Reading a minibinder's interface with a cupin protein

The target was a cupin domain-containing protein from an Actinomycetes bacterium, possibly a single domain of it, with this sequence: MAAEALTAHAADPRHPVARPRQGEPGGVGDRADRRGVRRRQPPVTSGFHTIAPVPFTLRNLKADLEDVGSRFDGAPDLEFHLATQELELEQSGLSHQWVPPGYRFPYGHTHKTQEEVYVVVRGSGRMKLDDEIVELKEWDAVRVPPGTWRGYEAGPDGLEIIVIGAPNLGEAPREDVEGERDWWAD

The starting design was a 69-residue minibinder: RRRRNRITQSEFLDAFEKTFGPVSPKDMTFDDFEDFLENFSDVMDDDGDDDDDKDFAFFLAILYLKFFV

Computed backbone of the complex, before any changes:
């Protein structure tokens, strides 16, 4: 936003983190940077390269990210790791999921503008794409275009996937996604 | 008594902003969101017949608030 550029004129270009309350910069801020796994930049001592900082971010999708899948009461063995914000992605989205043996998401969803790719990295399952059901096996990749409804189900050995998304660049990014419960129910 | 099976992203985001005001969703934790979910039933027009309403709302939160998936 233009507001951040405005603020940067009056303070350190790294956002006012460098303008914490004057007497604290060495203690609390240092802990937050080192303990927040939100981003991991090259050491600050490489500052002679800060003219155009292009930080990289490294996260282990299972060890460094919260498993939000365990918050599902109906599927306590589901694993769901959301990487888009934690990797600071600006032009893509990424998640990891472990779908336990035999579990079927009863929900479906669709994107109006965003293409997604599902890559099976372990196990097997099925995916319902609009009215068609397809079998999934290890190392299959499924492109799901905008407008297609999708849901998925793990086979007897489970289904582990990586989901990659295109940027949400439509005219109405707040209206890109729609979800439906009981979309794939028997 | 009918509950809604389909909630648009815009409807969800409007309810979220009505509940929390101008707070950016990216600055919230999933623990913060769980508190919101307990009050979300009004948005879903849910009359309480099904225990999976929280799971569905949580699924929508993953899709709608913070993440490309």
């Amino acid at each position: 936003m233009a507001a951040e550029a405005l603020t940067a004129h009056a303070a350190d270009p790294r956002h006012p983190v460098a303008r914490p309350r004057q007497g604290e910069p060495g203690g609390v801020g240092d802990r937050a940077d080192r303990r927040g796994v939100r981003r991991r930049q090259p050491p600050v001592t490489s500052g002679f390269h800060t003219i155009a900082p292009v930080p990289f971010t490294l996260r282990n999708l299972k060890a460094d990210l919260e498993d939000v899948g365990s918050r599902f009461d109906g599927a306590p063995d589901l694993e769901f790791h959301l990487a888009t914000q934690e990797l600071e992605l600006e032009q893509s989205g990424l998640s990891h999921q472990w779908v336990p043996p035999g579990y079927r998401f009863p929900y479906g969803h669709t994107h109006k503008t965003q293409e997604e790719v599902y890559v099976v990295v372990r196990g097997s399952g099925r995916m319902k794409l609009d009215d068609e059901i397809v079998e999934l096996k290890e190392w299959d990749a499924v492109r799901v275009p905008p407008g297609t409804w999708r849901g998925y189900e793990a086979g007897p050995d489970g289904l582990e996937i990586i989901v990659i998304g295109a940027p949400n660049l439509g005219e109405a990014p707040r209206e890109d996604v729609e979800g439906e419960r009981d979309w794939w129910a028997d | 008594r009918r509950r809604r099976n389909r909630i648009t992203q815009s409807e969800f985001l409007d309810a979220f902003e009505k509940t929390f005001g101008p707070v950016s969703p990216k600055d919230m934790t999933f623990d913060d969101f769980e508190d919101f979910l307990e009050n979300f039933s009004d948005v879903m027009d849910d009359d309480g017949d099904d225990d999976d309403d929280k799971d569905f709302a949580f699924f929508l939160a993953i899709l709608y608030l913070k993440f490309f998936v």

In the starting model, the binder's third helix laid Phe56, Phe58, Phe59, Ile62 and Leu63 across a surface that included the target's Val68, Phe72, Phe80, Tyr107 and His109. A short binder strand ran alongside the target's Glu178 to Glu180. Around the edges, acidic binder residues met the target's Arg71, Arg174 and Arg181.

Every structure and binding outcome here was computed, and nothing was measured. A script chose the mutations, and each trial made one change to the best design so far.

The first trial was L60G, in the binder's third helix, where Leu60 only grazed the target's Gly179. The variant was predicted to come out behind the starting design. Gly60 made no lasting contact, the binder shifted on the target, and binder Asp53 lost its salt bridge to target Arg181. Glycine tends to destabilize helices, so the leucine may have mattered mostly for holding the binder in shape.

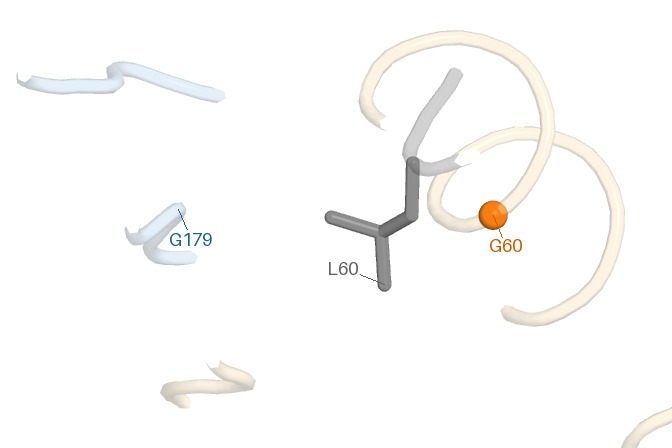
L60G near the target's Gly179, with the old side chain in gray, the new residue in orange and the target in blue. The close-ups each come from a single predicted structure, whose polar contacts are dashed; the description keeps to bonds found in a majority of the models.

Next came E17W in the binder's first helix, replacing a glutamate that formed a salt bridge with the target's Arg174. Next to the starting design, this variant was predicted to bind far worse. The model could not place it reliably, so there were no contacts to interpret. Trading a charge partner for a bulky ring was a plausible cause, though the lost charge and the added bulk could not be separated.

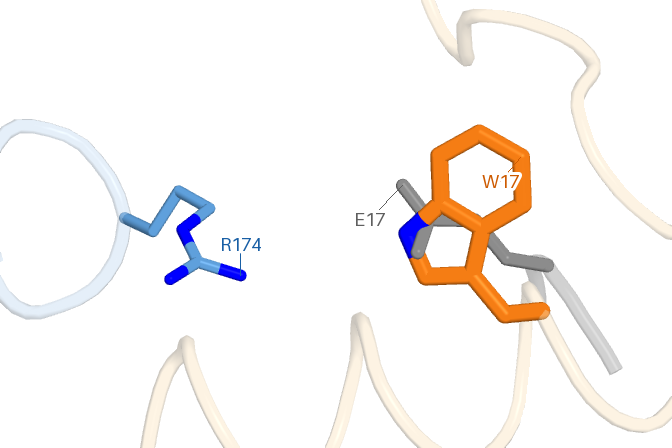
E17W and the target's Arg174.

Q9F changed the beginning of the same helix. Binder Gln9 rested against the target's Arg174 and Val177, and hydrogen bonded to the Val177 backbone through both its own backbone and its side chain. The modeled complex suggested that Q9F left binding about the same, and it was not kept. Phe9 retained the packing and the backbone bond, so the glutamine's side-chain bond appeared dispensable.

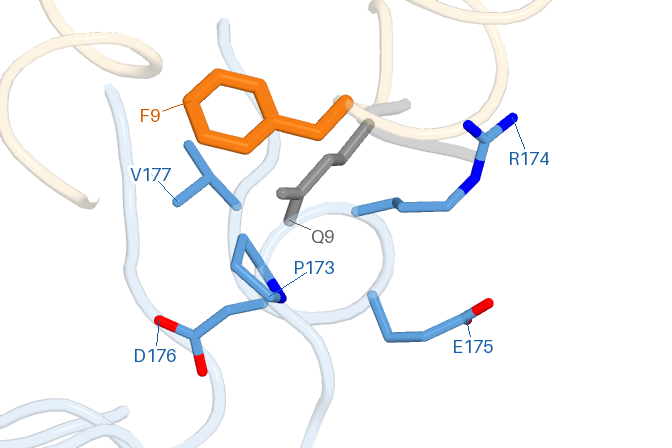
Q9F beside target residues Pro173 to Val177.

One position along, S10T altered a serine whose backbone hydrogen bonded to that of the target's Arg174. Incorporating it was not expected to alter affinity much, and the starting design stayed. Thr10 only brushed Arg174 and Glu175, and binder Asp14 lost its salt bridge to Arg174, while binder Gln9 gained contact with Glu175. Apparently not every polar link to this arginine was essential.

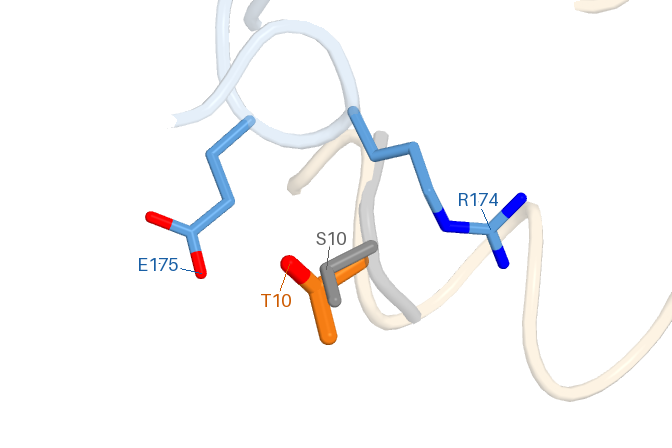
S10T with the target's Arg174 and Glu175.

Q9M returned to the glutamine lying against the target's Arg174 and Val177. It was predicted to make binding stronger, and it became the best design so far. Like phenylalanine, Met9 kept the packing and backbone bond while giving up the side-chain bond. Elsewhere, binder Arg6 let go of target Glu178, and binder Asp55 lost a hydrogen bond to target Asp73. The contacts did not explain the gain. Perhaps a flexible nonpolar chain fitted against the valine and the arginine's hydrocarbon stem better than either an amide or a rigid ring.

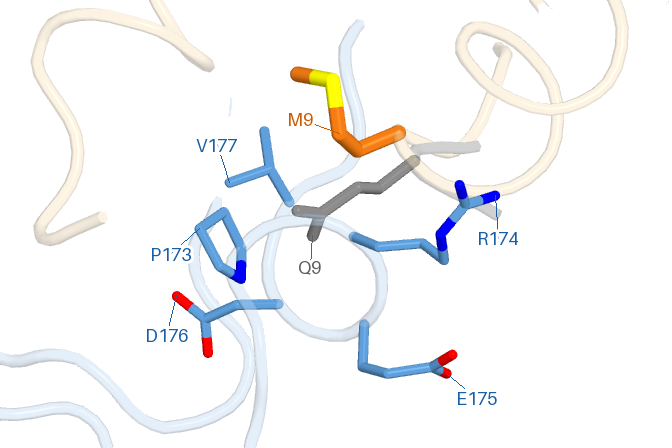
Q9M beside target residues Pro173 to Val177.

With Met9 carried forward, the next trial was T8Q, in the binder's short strand, where Thr8 lay against the target's Glu178. It was predicted to finish level with the best design so far and was set aside. Gln8 touched the same glutamate, and binder Arg6 regained contact with it. Either neutral polar side chain seemed to serve.

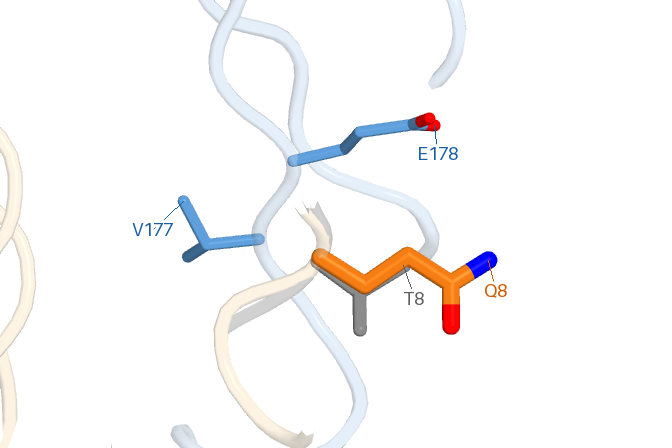
T8Q with the target's Val177 and Glu178.

Y64F removed the hydroxyl from a third-helix tyrosine that leaned on the target's Pro173. Next to the best design so far, the variant was predicted to bind about equally well, so it was not adopted. Phe64 still met the proline. Aromatic rings stack well on proline, and the ring probably supplied whatever this contact was worth.

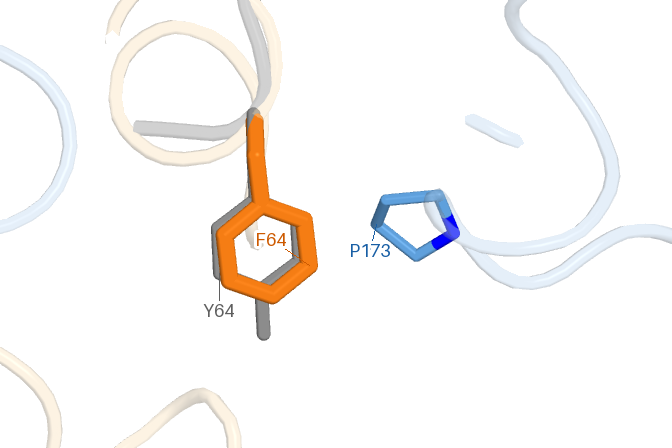
Y64F and the target's Pro173.

F58L, in the same helix, replaced a ring that sat against the target's Arg71 and Phe72. The modeled complex suggested no real change in binding, and Phe58 stayed. Leu58 reached both target residues, which implied that a smaller hydrophobic side chain could cover this spot.

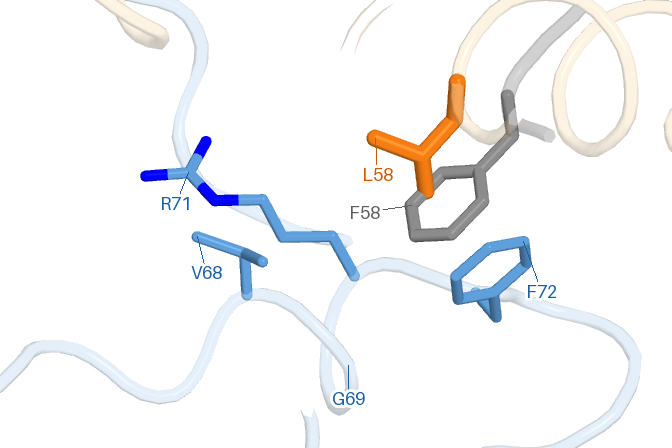
F58L with the target's Val68, Gly69, Arg71 and Phe72.

A helical turn earlier, D55S shortened an aspartate that touched the target's Phe72. Incorporating it was expected to leave affinity about where it was, and it was not kept. Ser55 touched target Tyr107 instead, and binder Phe56 gained a backbone hydrogen bond there, while binder Phe58 moved from target Arg71 to Gly69. The contacts seemed to have been traded evenly, with no need for the negative charge.

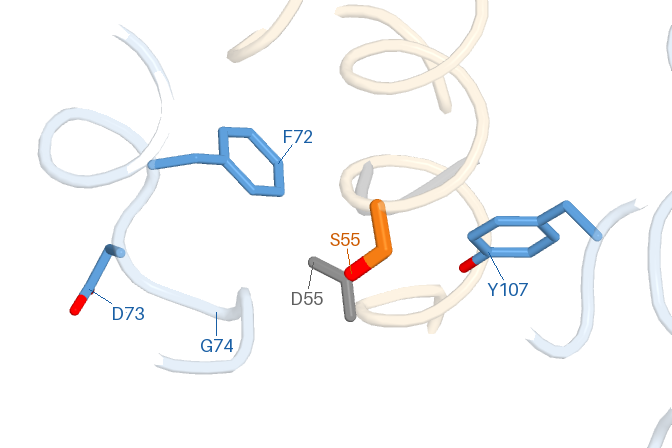
D55S with the target's Phe72, Asp73, Gly74 and Tyr107.

F67Y added a hydroxyl near the end of the third helix, where Phe67 nestled among the target's His111, Gln114, Asn168, Pro173 and Asp176. It was predicted to make binding little different, and it too was set aside. Tyr67 hydrogen bonded to Asp176 but lost touch with Asn168. A new hydrogen bond must repay the cost of displacing water, and this one may only have broken even.

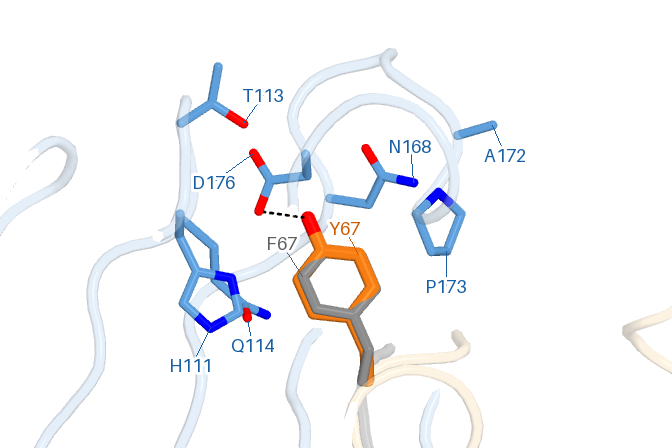
F67Y among target residues including His111, Gln114, Asn168, Pro173 and Asp176.

Back in the first helix, L13Y enlarged a leucine that lay against the target's Arg174. The variant was predicted to fall behind the best design so far and was dropped. Tyr13 still touched the arginine, but in the binder's second helix Phe30 lost contact with target Val68, and Glu34 lost its salt bridge to target Arg71. The larger ring may have disturbed how the binder's helices sat together.

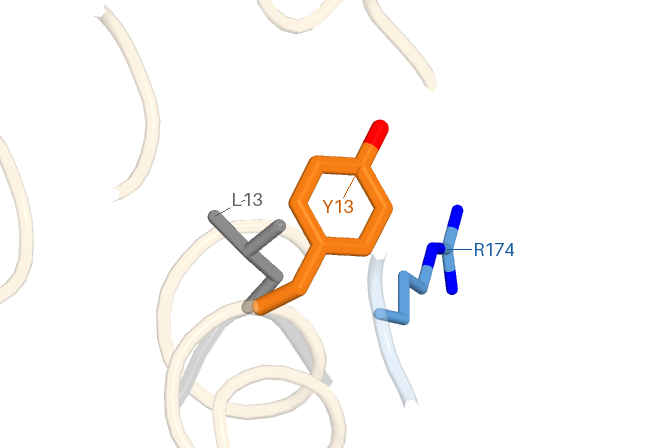
L13Y and the target's Arg174, with the old binder overlaid on the new pose.

E34P put a proline in the second helix, in place of the glutamate paired with the target's Arg71. Next to the best design so far, it was predicted to bind about as well, and Glu34 was retained. Pro34 had no consistent target contact, while binder Asp55 gained packing and a hydrogen bond at target Asp73. Proline usually strains a helix, so the tolerance was surprising. It also suggested that losing this salt bridge was not enough to explain the L13Y result.

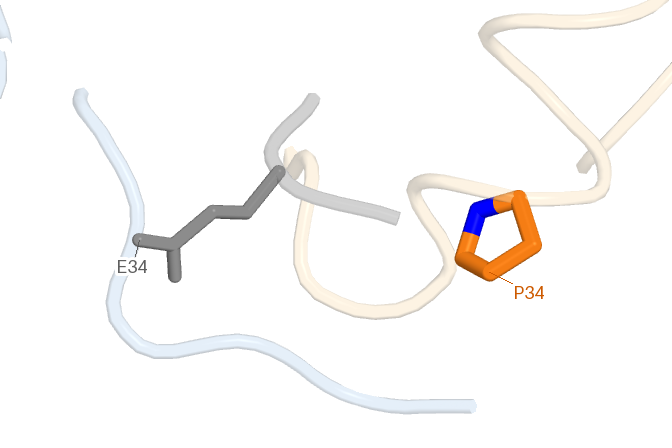
E34P with the old binder overlaid on the new pose and no target residue near enough to draw.

D52Q neutralized a third-helix aspartate that formed a salt bridge with the target's Arg181. The modeled complex suggested essentially unchanged binding, so the mutation was not carried forward. Gln52 gave up the pairing and only skimmed target Tyr107. Salt bridges exposed to water often contribute little, which may have been the case here.

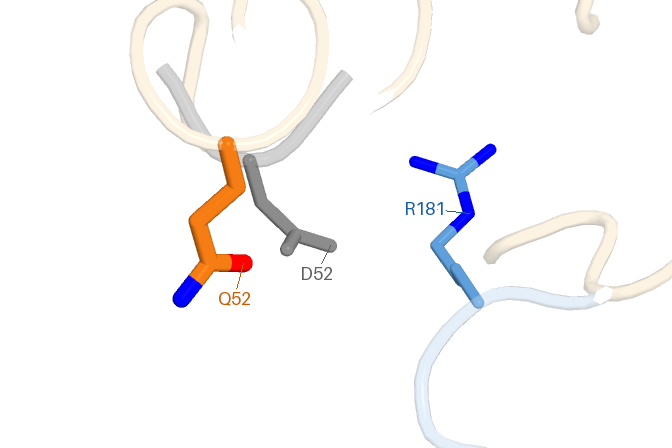
D52Q and the target's Arg181.

F67V shrank the phenylalanine surrounded by the target's His111, Gln114, Asn168, Pro173 and Asp176. Incorporating it was not expected to shift affinity appreciably, and Phe67 remained. Val67 reached only Pro173, though binder Ser10 and Asp55 gained hydrogen bonds to the target backbone. Since phenylalanine, tyrosine and valine fared alike, the ring's many contacts probably overstated its importance.

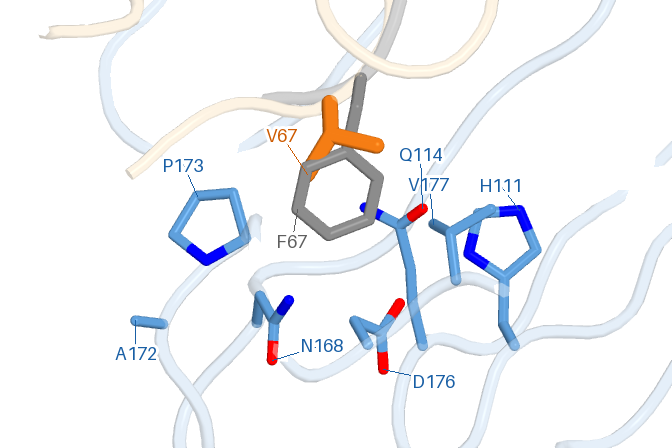
F67V among target residues including His111, Gln114, Asn168, Pro173 and Asp176.

V69R changed the binder's C-terminal residue, a valine in only faint contact with the target's Thr84 and Gln85. It was predicted to make binding stronger and became the best design so far. Arg69 lay against target Leu82 and formed backbone-to-backbone hydrogen bonds with Thr84 and Gln85. Elsewhere, binder Met44 reached target Arg181 and Lys54 reached Asp73, while Phe58 left Phe72 and Leu65 left Leu82. The arginine made no salt bridge, so the likelier benefit was that its long stem and its backbone anchored a loose end.

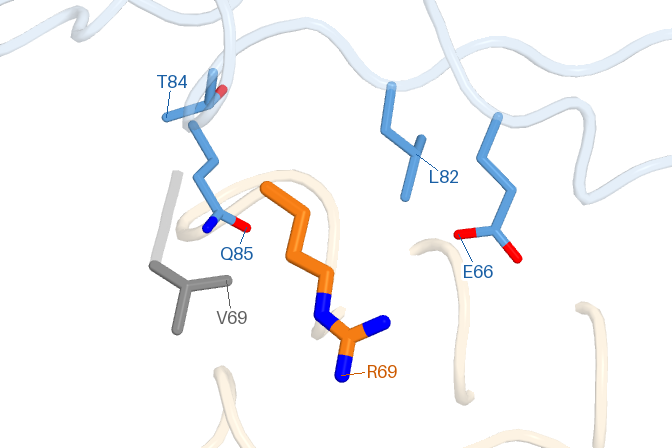
V69R with the target's Glu66, Leu82, Thr84 and Gln85, and the old binder overlaid on the new pose.

The best design overall carried Q9M and V69R. It had a confidently modeled interface and was predicted to bind far better than the starting design. Its sequence was: RRRRNRITMSEFLDAFEKTFGPVSPKDMTFDDFEDFLENFSDVMDDDGDDDDDKDFAFFLAILYLKFFR

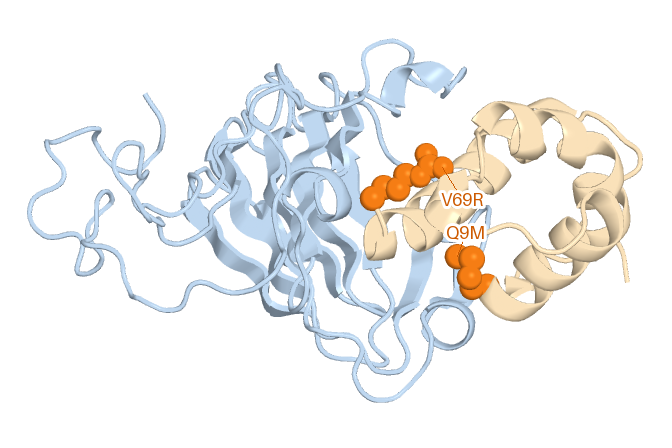
The final complex, with the target in pale blue, the binder in pale orange and the changed side chains of Met9 and Arg69 as orange spheres.

Taken together, the predictions favored a binder with a hydrophobic helix face and backbone hydrogen bonds at its margins. Binder Phe56, Phe59, Ile62 and Leu63 covered the surface around the target's Phe72, Phe80, Tyr107 and His109, and binder Asn5 and Ile7 paired with the target backbone at Arg181 and Gly179. None of these was mutated, so their importance rested on the modeled contacts alone.

Among the tested binder positions, the predictions favored flexible, nonpolar methionine at 9, against the target's Arg174 and Val177, and long-chained arginine at 69, against its Leu82. They also favored keeping Leu13 and Glu17 beside target Arg174, and Leu60 in the third helix. The changes to avoid were large aromatic rings at 13 or 17 and glycine at 60. Binder positions 8, 10, 34, 52, 55, 58, 64 and 67 accepted the substitutions tried without a clear predicted gain or loss, even when a salt bridge disappeared or a hydrogen bond was added.